The starting design was a 94-residue helical minibinder directed at an ANTAR domain-containing protein from Streptomyces. Its first and third helices lay against a largely helical face of the target, and its fifth helix reached the edge of the site. The structures and binding effects described here, however plausible, were computed and not measured.

Target sequence: MPHQDEELPHEETASDHSVAELKKEVAQLREAVDSHAVVDQAIGLIVGVGQITPAEAWDVLREVSMNTNTKLREVAETLIDWGCTGVLPGDIRYELERRLVHKRLHSQCPEPNPPTV

Starting binder sequence: SELDEIFELFSRLARGSPREQRAAARELRRRLERLSPESARQAASAFIIIARISRRQLTRLGRSIFREIGEILERAARGNPRFAREFERIFRRR

Folding the sequences together gives this model.
Amino acid sequence: MPHQDEELPHEETASDHSVAELKKEVAQLREAVDSHAVVDQAIGLIVGVGQITPAEAWDVLREVSMNTNTKLREVAETLIDWGCTGVLPGDIRYELERRLVHKRLHSQCPEPNPPTV
Amino acid sequence: SELDEIFELFSRLARGSPREQRAAARELRRRLERLSPESARQAASAFIIIARISRRQLTRLGRSIFREIGEILERAARGNPRFAREFERIFRRR
């Protein structure tokens, strides 16, 4: 029968493995939270510029990312920087224009009508 | 489509060299007055979005051209007050 020492390395290895997996999971969750906040801020900018719903703004952001081959978070950061600087790189600017125009024309967020009487 | 070509011309107004902006403006002057009222309203909506995206990056020439094209669109969209108000807000002089 193996000595208690053999069980100790196994138990310690499993415990160390579990801590490492938890640390990895925590790091992944932190990154997800940070990315979500940045993306939400960019969605808000797009809503304001396009007068479209947040769901439609999410579609626009995703489409710009896909069509410029730029990671979603990087596009979001670029849009936030544009809010500060007023400068938007030409390829992202062009795709934003195209996608936002198309989305606005088909938006479920109708423009408010002024009172007629 | 005709509207897609007009949207591309708006983009050239926003992003082009002075030569490209003037060429796009000449073509837009020809095309916008021939739009149906419904197409003109759609073009106006697109123009507002592109103007919002571009406003802080336009040169003095670019702003002047955008203002001219906006006036043509206002007439073609039959003087839509919402368009006029939004456009003035974007290019307000102070």

The binder's third helix packed Ala46, Ile49 and Ile50 around target Val101, and set Ile53 among target Val49, Trp82, Leu96 and Glu97. The first helix made mostly polar contacts near target Arg93, Tyr94 and Glu97. Each candidate was compared with the parent, the best design up to that point.

The binder was first changed by Ala46 to Ile and Ile50 to Asn, and what followed for predicted binding was severe impairment. No reliable pose emerged. Both third-helix residues had touched target Val101, so added bulk at 46 or a polar amide at 50 could have spoiled the packing.

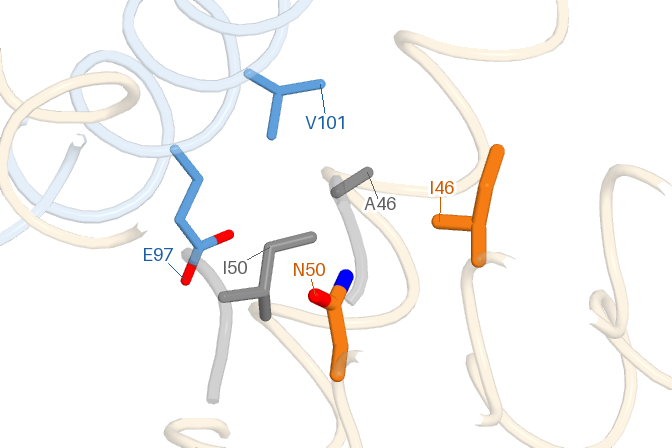
Ala46 to Ile and Ile50 to Asn overlaid on the parent's pose near target Glu97 and Val101, with old side chains gray, new ones orange and target residues blue. Throughout, dashed lines are the polar contacts of just the one model drawn; the text goes by what most predictions agree on, which may be fewer bonds.

Relative to the parent, Ile53 to Val seemed to leave modelled complex formation essentially unaffected. Valine lost target Val49, kept Trp82, Leu96 and Glu97, and added Arg93. A slightly shorter hydrophobic side chain apparently sufficed, but the parent was retained.

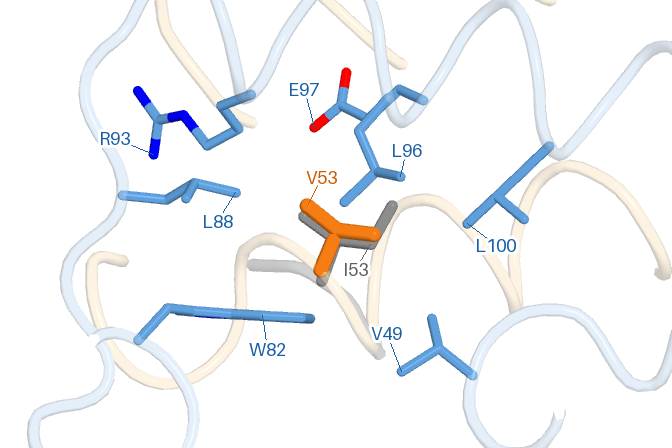
Ile53 to Val among target Val49, Trp82, Arg93, Leu96 and Glu97.

With Glu8 to His and Ile49 to Val, the binder was predicted to bind much less readily. It could not be placed with confidence. Glu8 had hydrogen-bonded to target Tyr94, while Ile49 had rested against target Leu100, Val101 and Arg104. Either contact might have suffered.

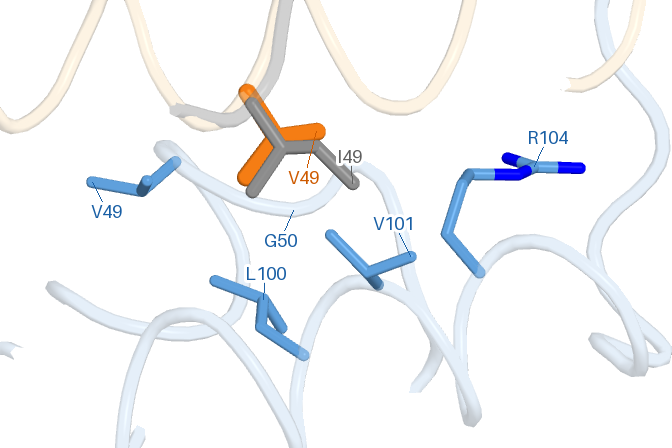
Ile49 to Val overlaid on the parent's pose near target Leu100, Val101 and Arg104.

The computed outcome of Ser11 to Ala and Ile50 to Gln was a large loss of engagement, with no dependable pose. Alanine could not reproduce the serine's hydrogen bond to target Glu97, and glutamine put a polar group where isoleucine had met target Val101. Position 50 might have needed a hydrophobic residue, although neither polar replacement was tested alone.

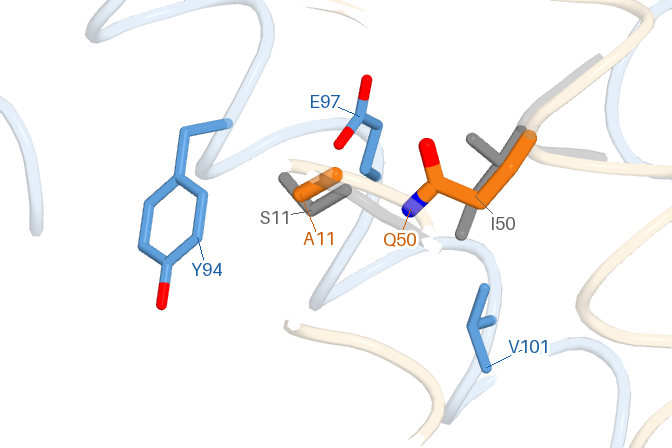
Ser11 to Ala and Ile50 to Gln overlaid on the parent's pose near target Tyr94, Glu97 and Val101.

Gln57 to Asn and Arg82 to Glu in the binder weakened predicted binding. Gln57 had contacted target Val87 and Arg93 and hydrogen-bonded to the Leu88 backbone, whereas the shorter asparagine only grazed that region. On the fifth helix, the charge reversal removed a salt bridge to target Glu111 and contacts with Pro112. Either loss could have contributed.

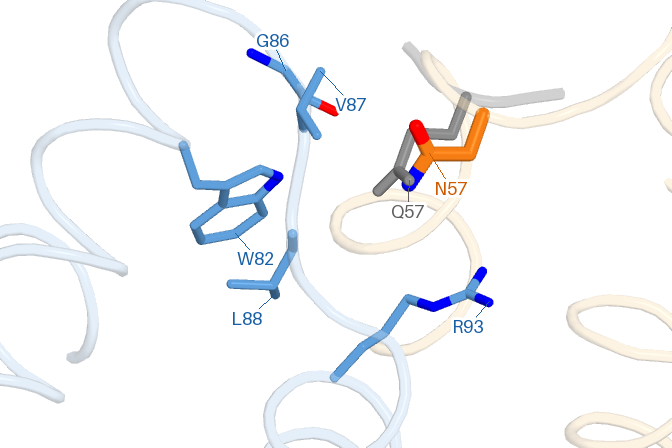
Gln57 to Asn beside target Gly86, Val87, Leu88 and Arg93.

The Arg15 to Tyr candidate had stronger predicted binding than the parent. On the first helix, Arg15 had contacted target Tyr94 and the Gly90 backbone, but lay close to the like charge of target Arg93. Tyrosine instead packed against Arg93 and Glu97 and hydrogen-bonded to Glu97, plausibly exchanging repulsion for a complementary surface. Binder Asp4 also gained a salt bridge to target Arg98, while Ser11 lost its bond to Glu97. This candidate became the parent.

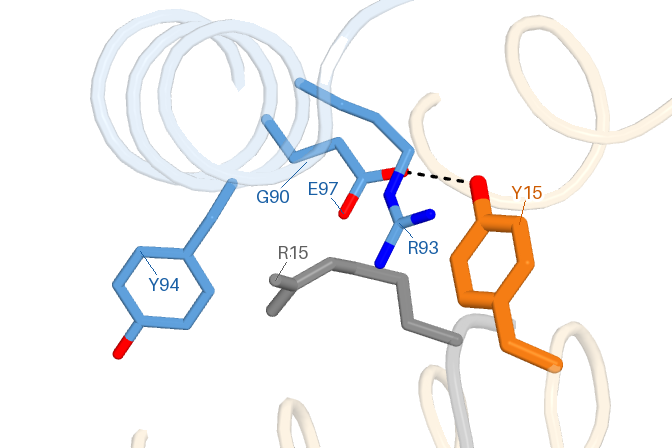
Arg15 to Tyr beside target Gly90, Arg93, Tyr94 and Glu97.

The binder was next changed by Ser11 to Arg and Ser45 to Glu, and predicted binding was enhanced. Where Ser11 had made no stable contact, arginine lay against target Tyr94 and formed a salt bridge with Glu97, despite the nearby target Arg93. On the third helix, Glu45 kept the serine's contacts with target Arg104 and Leu105 and added a salt bridge to Arg104. Both charge pairs might have helped, and the two substitutions were carried forward together.

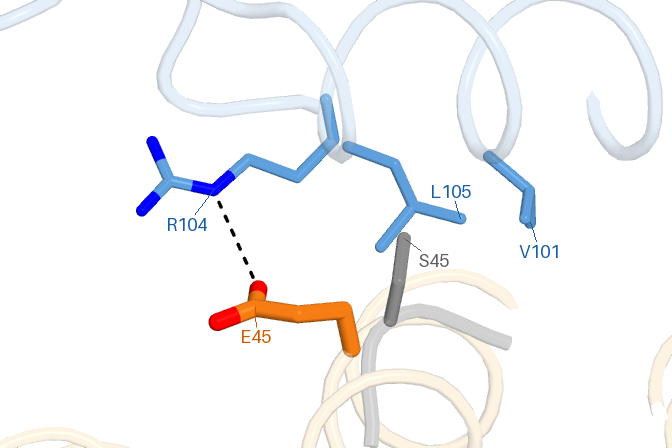
Ser45 to Glu beside target Val101, Arg104 and Leu105.

Relative to this new parent, Tyr15 to Arg seemed to strongly disfavor modelled complex formation. No trustworthy pose remained. The reversion removed the ring that had contacted target Arg93 and Glu97. The starting design had accommodated Arg15, but with binder Arg11 now one turn away, positive charge probably became too crowded near Arg93.

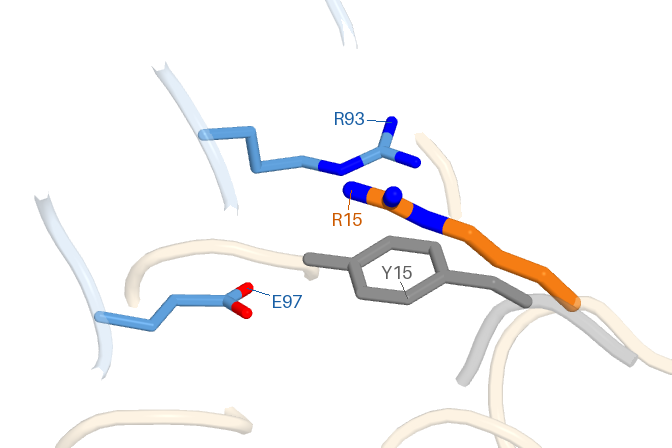
Tyr15 to Arg overlaid on the parent's pose near target Arg93 and Glu97.

Carrying Glu45 to Lys, the binder was expected to bind far less readily. Lysine still touched target Arg104 but lost the salt bridge and the contact with Leu105, and several first-helix contacts also disappeared. Because neutral serine had been tolerated here, repulsion from Arg104 likely added to the cost.

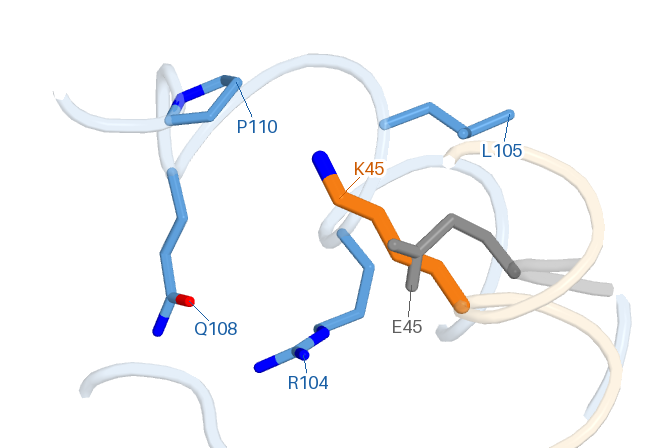
Glu45 to Lys beside target Arg104 and Leu105.

The predicted outcome of Tyr15 to Lys and Gln42 to Ser was a heavy loss of engagement. The binder's placement became uncertain. Lysine returned a positive charge to the vicinity of target Arg93, and serine shortened a side chain that had reached target Leu105. The first change resembled the arginine reversion, but its share could not be separated.

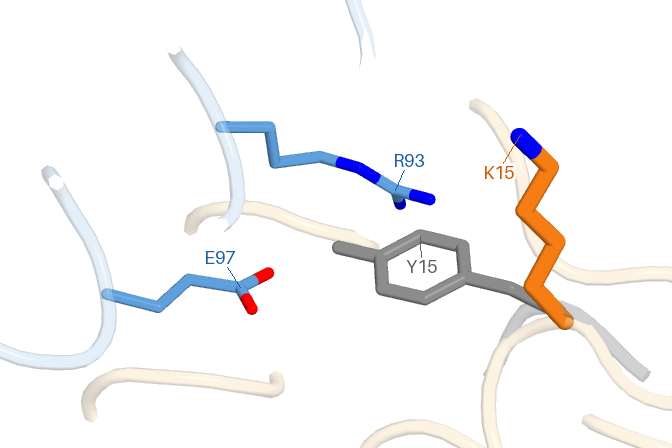
Tyr15 to Lys beside target Arg93 and Glu97.

Arg11 to Ile and Arg82 to Trp in the binder greatly weakened computed binding. The pose shifted. Isoleucine contacted target Tyr94, Glu97 and Arg98 but could form no salt bridge. Arg82, which in this parent hydrogen-bonded to target Gln51 and touched Glu111, gave way to a tryptophan lying against Pro112 and Asn113. The new packing apparently did not compensate for the lost polar interactions.

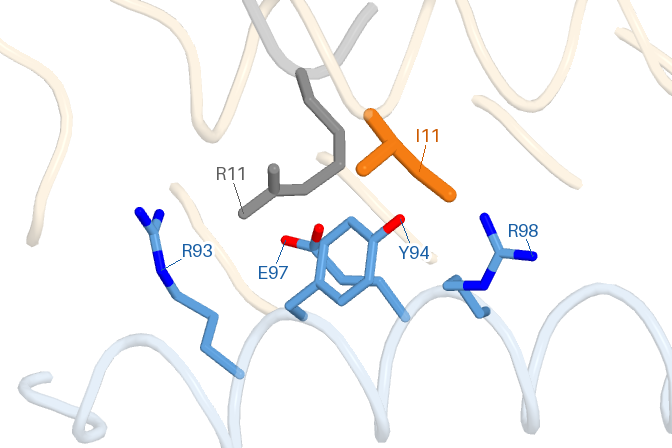
Arg11 to Ile among target Arg93, Tyr94, Glu97 and Arg98.

For the candidate with Arg78 to Gly and Glu86 to Gln, predicted binding was on par with that of the parent. Position 78, in a binder loop, made no lasting target contact with either residue. Gln86 lost the glutamate's hydrogen bond to target Gln51, suggesting that this peripheral bond mattered little. Neither substitution was kept.

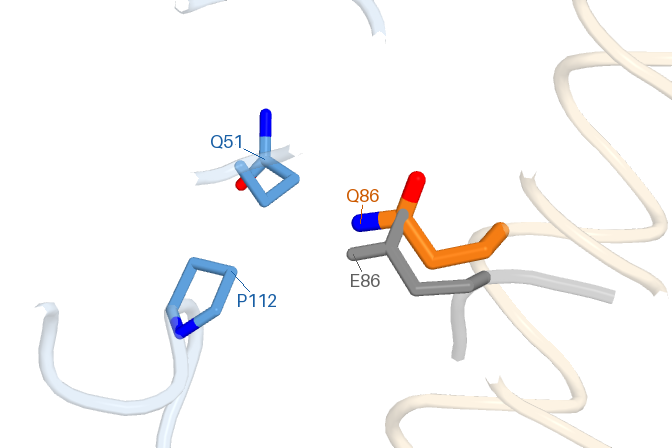
Glu86 to Gln near target Gln51 and Pro112.

The binder was then changed by Tyr15 to Arg and Arg82 to Glu, and predicted binding was severely impaired. No convincing pose was obtained. The reversion at 15, beside target Arg93, had already done as much alone, so the effect of placing glutamate near target Glu111 could not be judged.

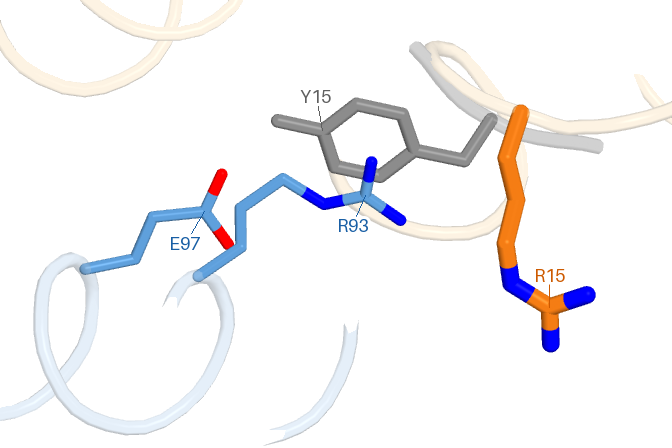
Tyr15 to Arg overlaid on the parent's pose, with target Arg93 and Glu97.

Relative to the parent, Ile53 to Ala seemed to disfavor modelled complex formation. Alanine still touched target Trp82 and Glu97, and its backbone hydrogen-bonded to Arg93, but it reached neither Val49 nor Leu96. Since valine had earlier given up Val49 without evident cost, the further loss of bulk against Leu96 was the likelier explanation.

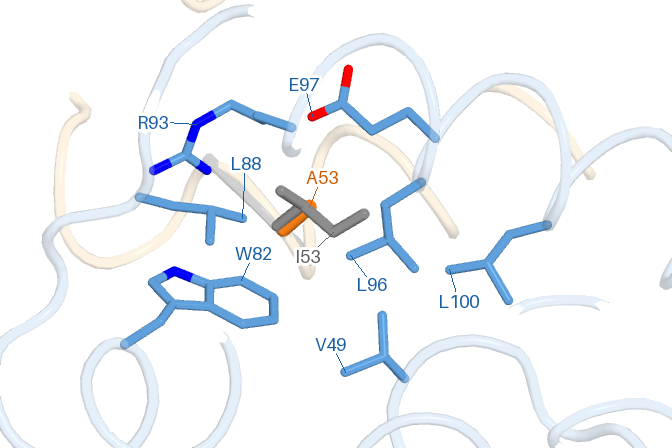
Ile53 to Ala among target Val49, Trp82, Arg93, Leu96 and Glu97.

With Arg11 to Leu, the binder was predicted to bind much less readily. Leucine contacted only target Arg98, giving up Tyr94 and the Glu97 salt bridge. Binder Asp4, Phe7 and Glu8 lost interactions as well, although Tyr15 gained some. Serine had been workable here, so a bulky nonpolar residue probably unsettled the first helix in addition to removing a charge pair.

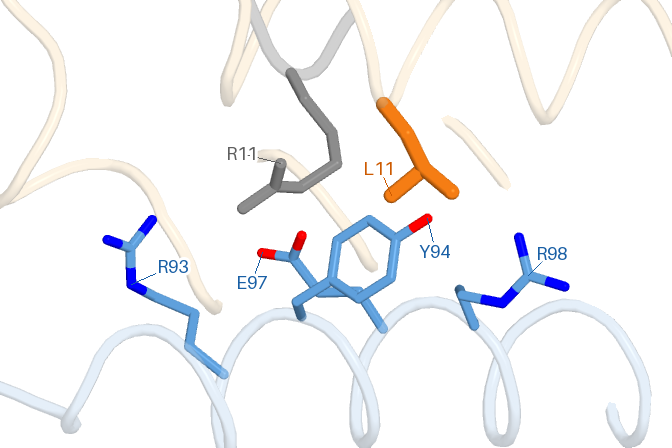
Arg11 to Leu among target Arg93, Tyr94, Glu97 and Arg98.

The computed outcome of Ile53 to Arg was a large loss of engagement. No pose could be assigned reliably. A long, charged side chain presumably fitted poorly in the hydrophobic recess formed by target Val49, Trp82 and Leu96, particularly with target Arg93 alongside.

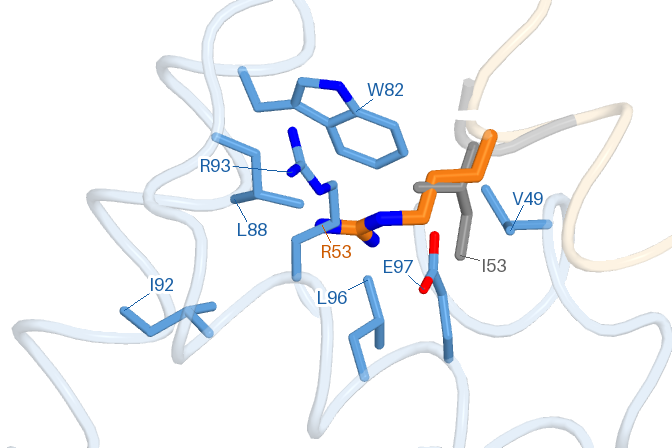
Ile53 to Arg overlaid on the parent's pose near target Val49, Trp82, Arg93 and Leu96.

Ala46 to Leu in the binder sharply weakened predicted binding. Leucine kept target Val101 and added Leu105, yet the Asp4 salt bridge to target Arg98 vanished, as did hydrogen bonds from binder Arg52 and Arg82 to target Gln51. The larger side chain may have wedged the surfaces apart, consistent with the earlier candidate containing Ile46.

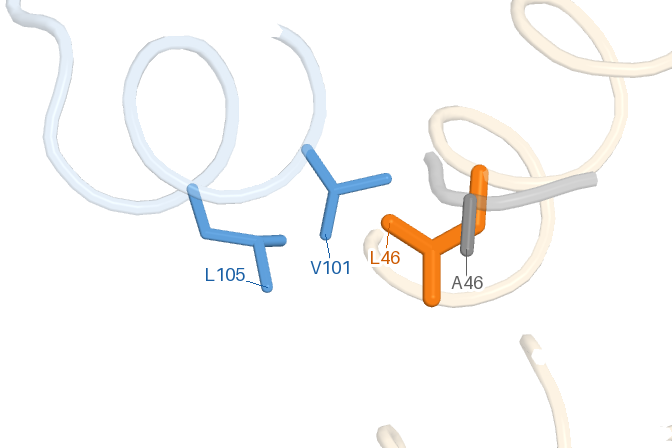
Ala46 to Leu beside target Val101 and Leu105.

The best design overall combined Arg15 to Tyr, Ser11 to Arg and Ser45 to Glu. It had a confidently modelled interface and far better predicted binding than the starting design.

Final binder sequence: SELDEIFELFRRLAYGSPREQRAAARELRRRLERLSPESARQAAEAFIIIARISRRQLTRLGRSIFREIGEILERAARGNPRFAREFERIFRRR

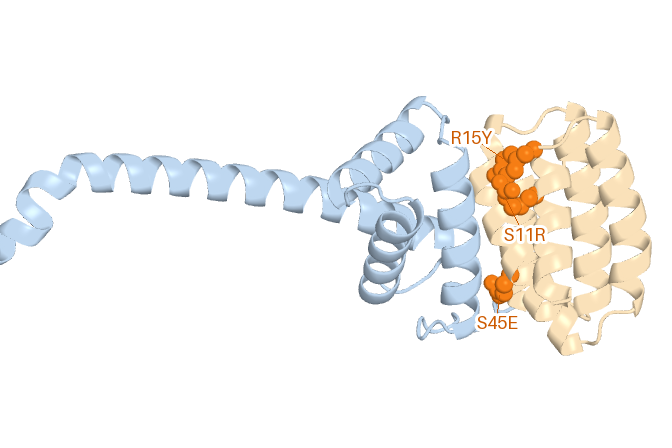
The final complex, with the target pale blue, the binder pale orange and side chains differing from the start shown as orange spheres.

The predictions favored a closely fitted hydrophobic core on the binder's third helix, with a small alanine at 46 against target Val101 and a medium-sized branched residue at 53 against target Trp82 and Leu96. Isoleucines at 49 and 50 and glutamine at 57 also appeared worth keeping, although they were altered only in paired substitutions. Around this core, the models preferred tyrosine at 15 against target Arg93 and Glu97, arginine at 11 paired with target Glu97, and glutamate at 45 paired with target Arg104. Binder positions 78 and 86 seemed permissive. The predictions disfavored positive charge at 15, 45 or 53, bulky aliphatic residues at 11 or 46, and trimming position 53 to alanine.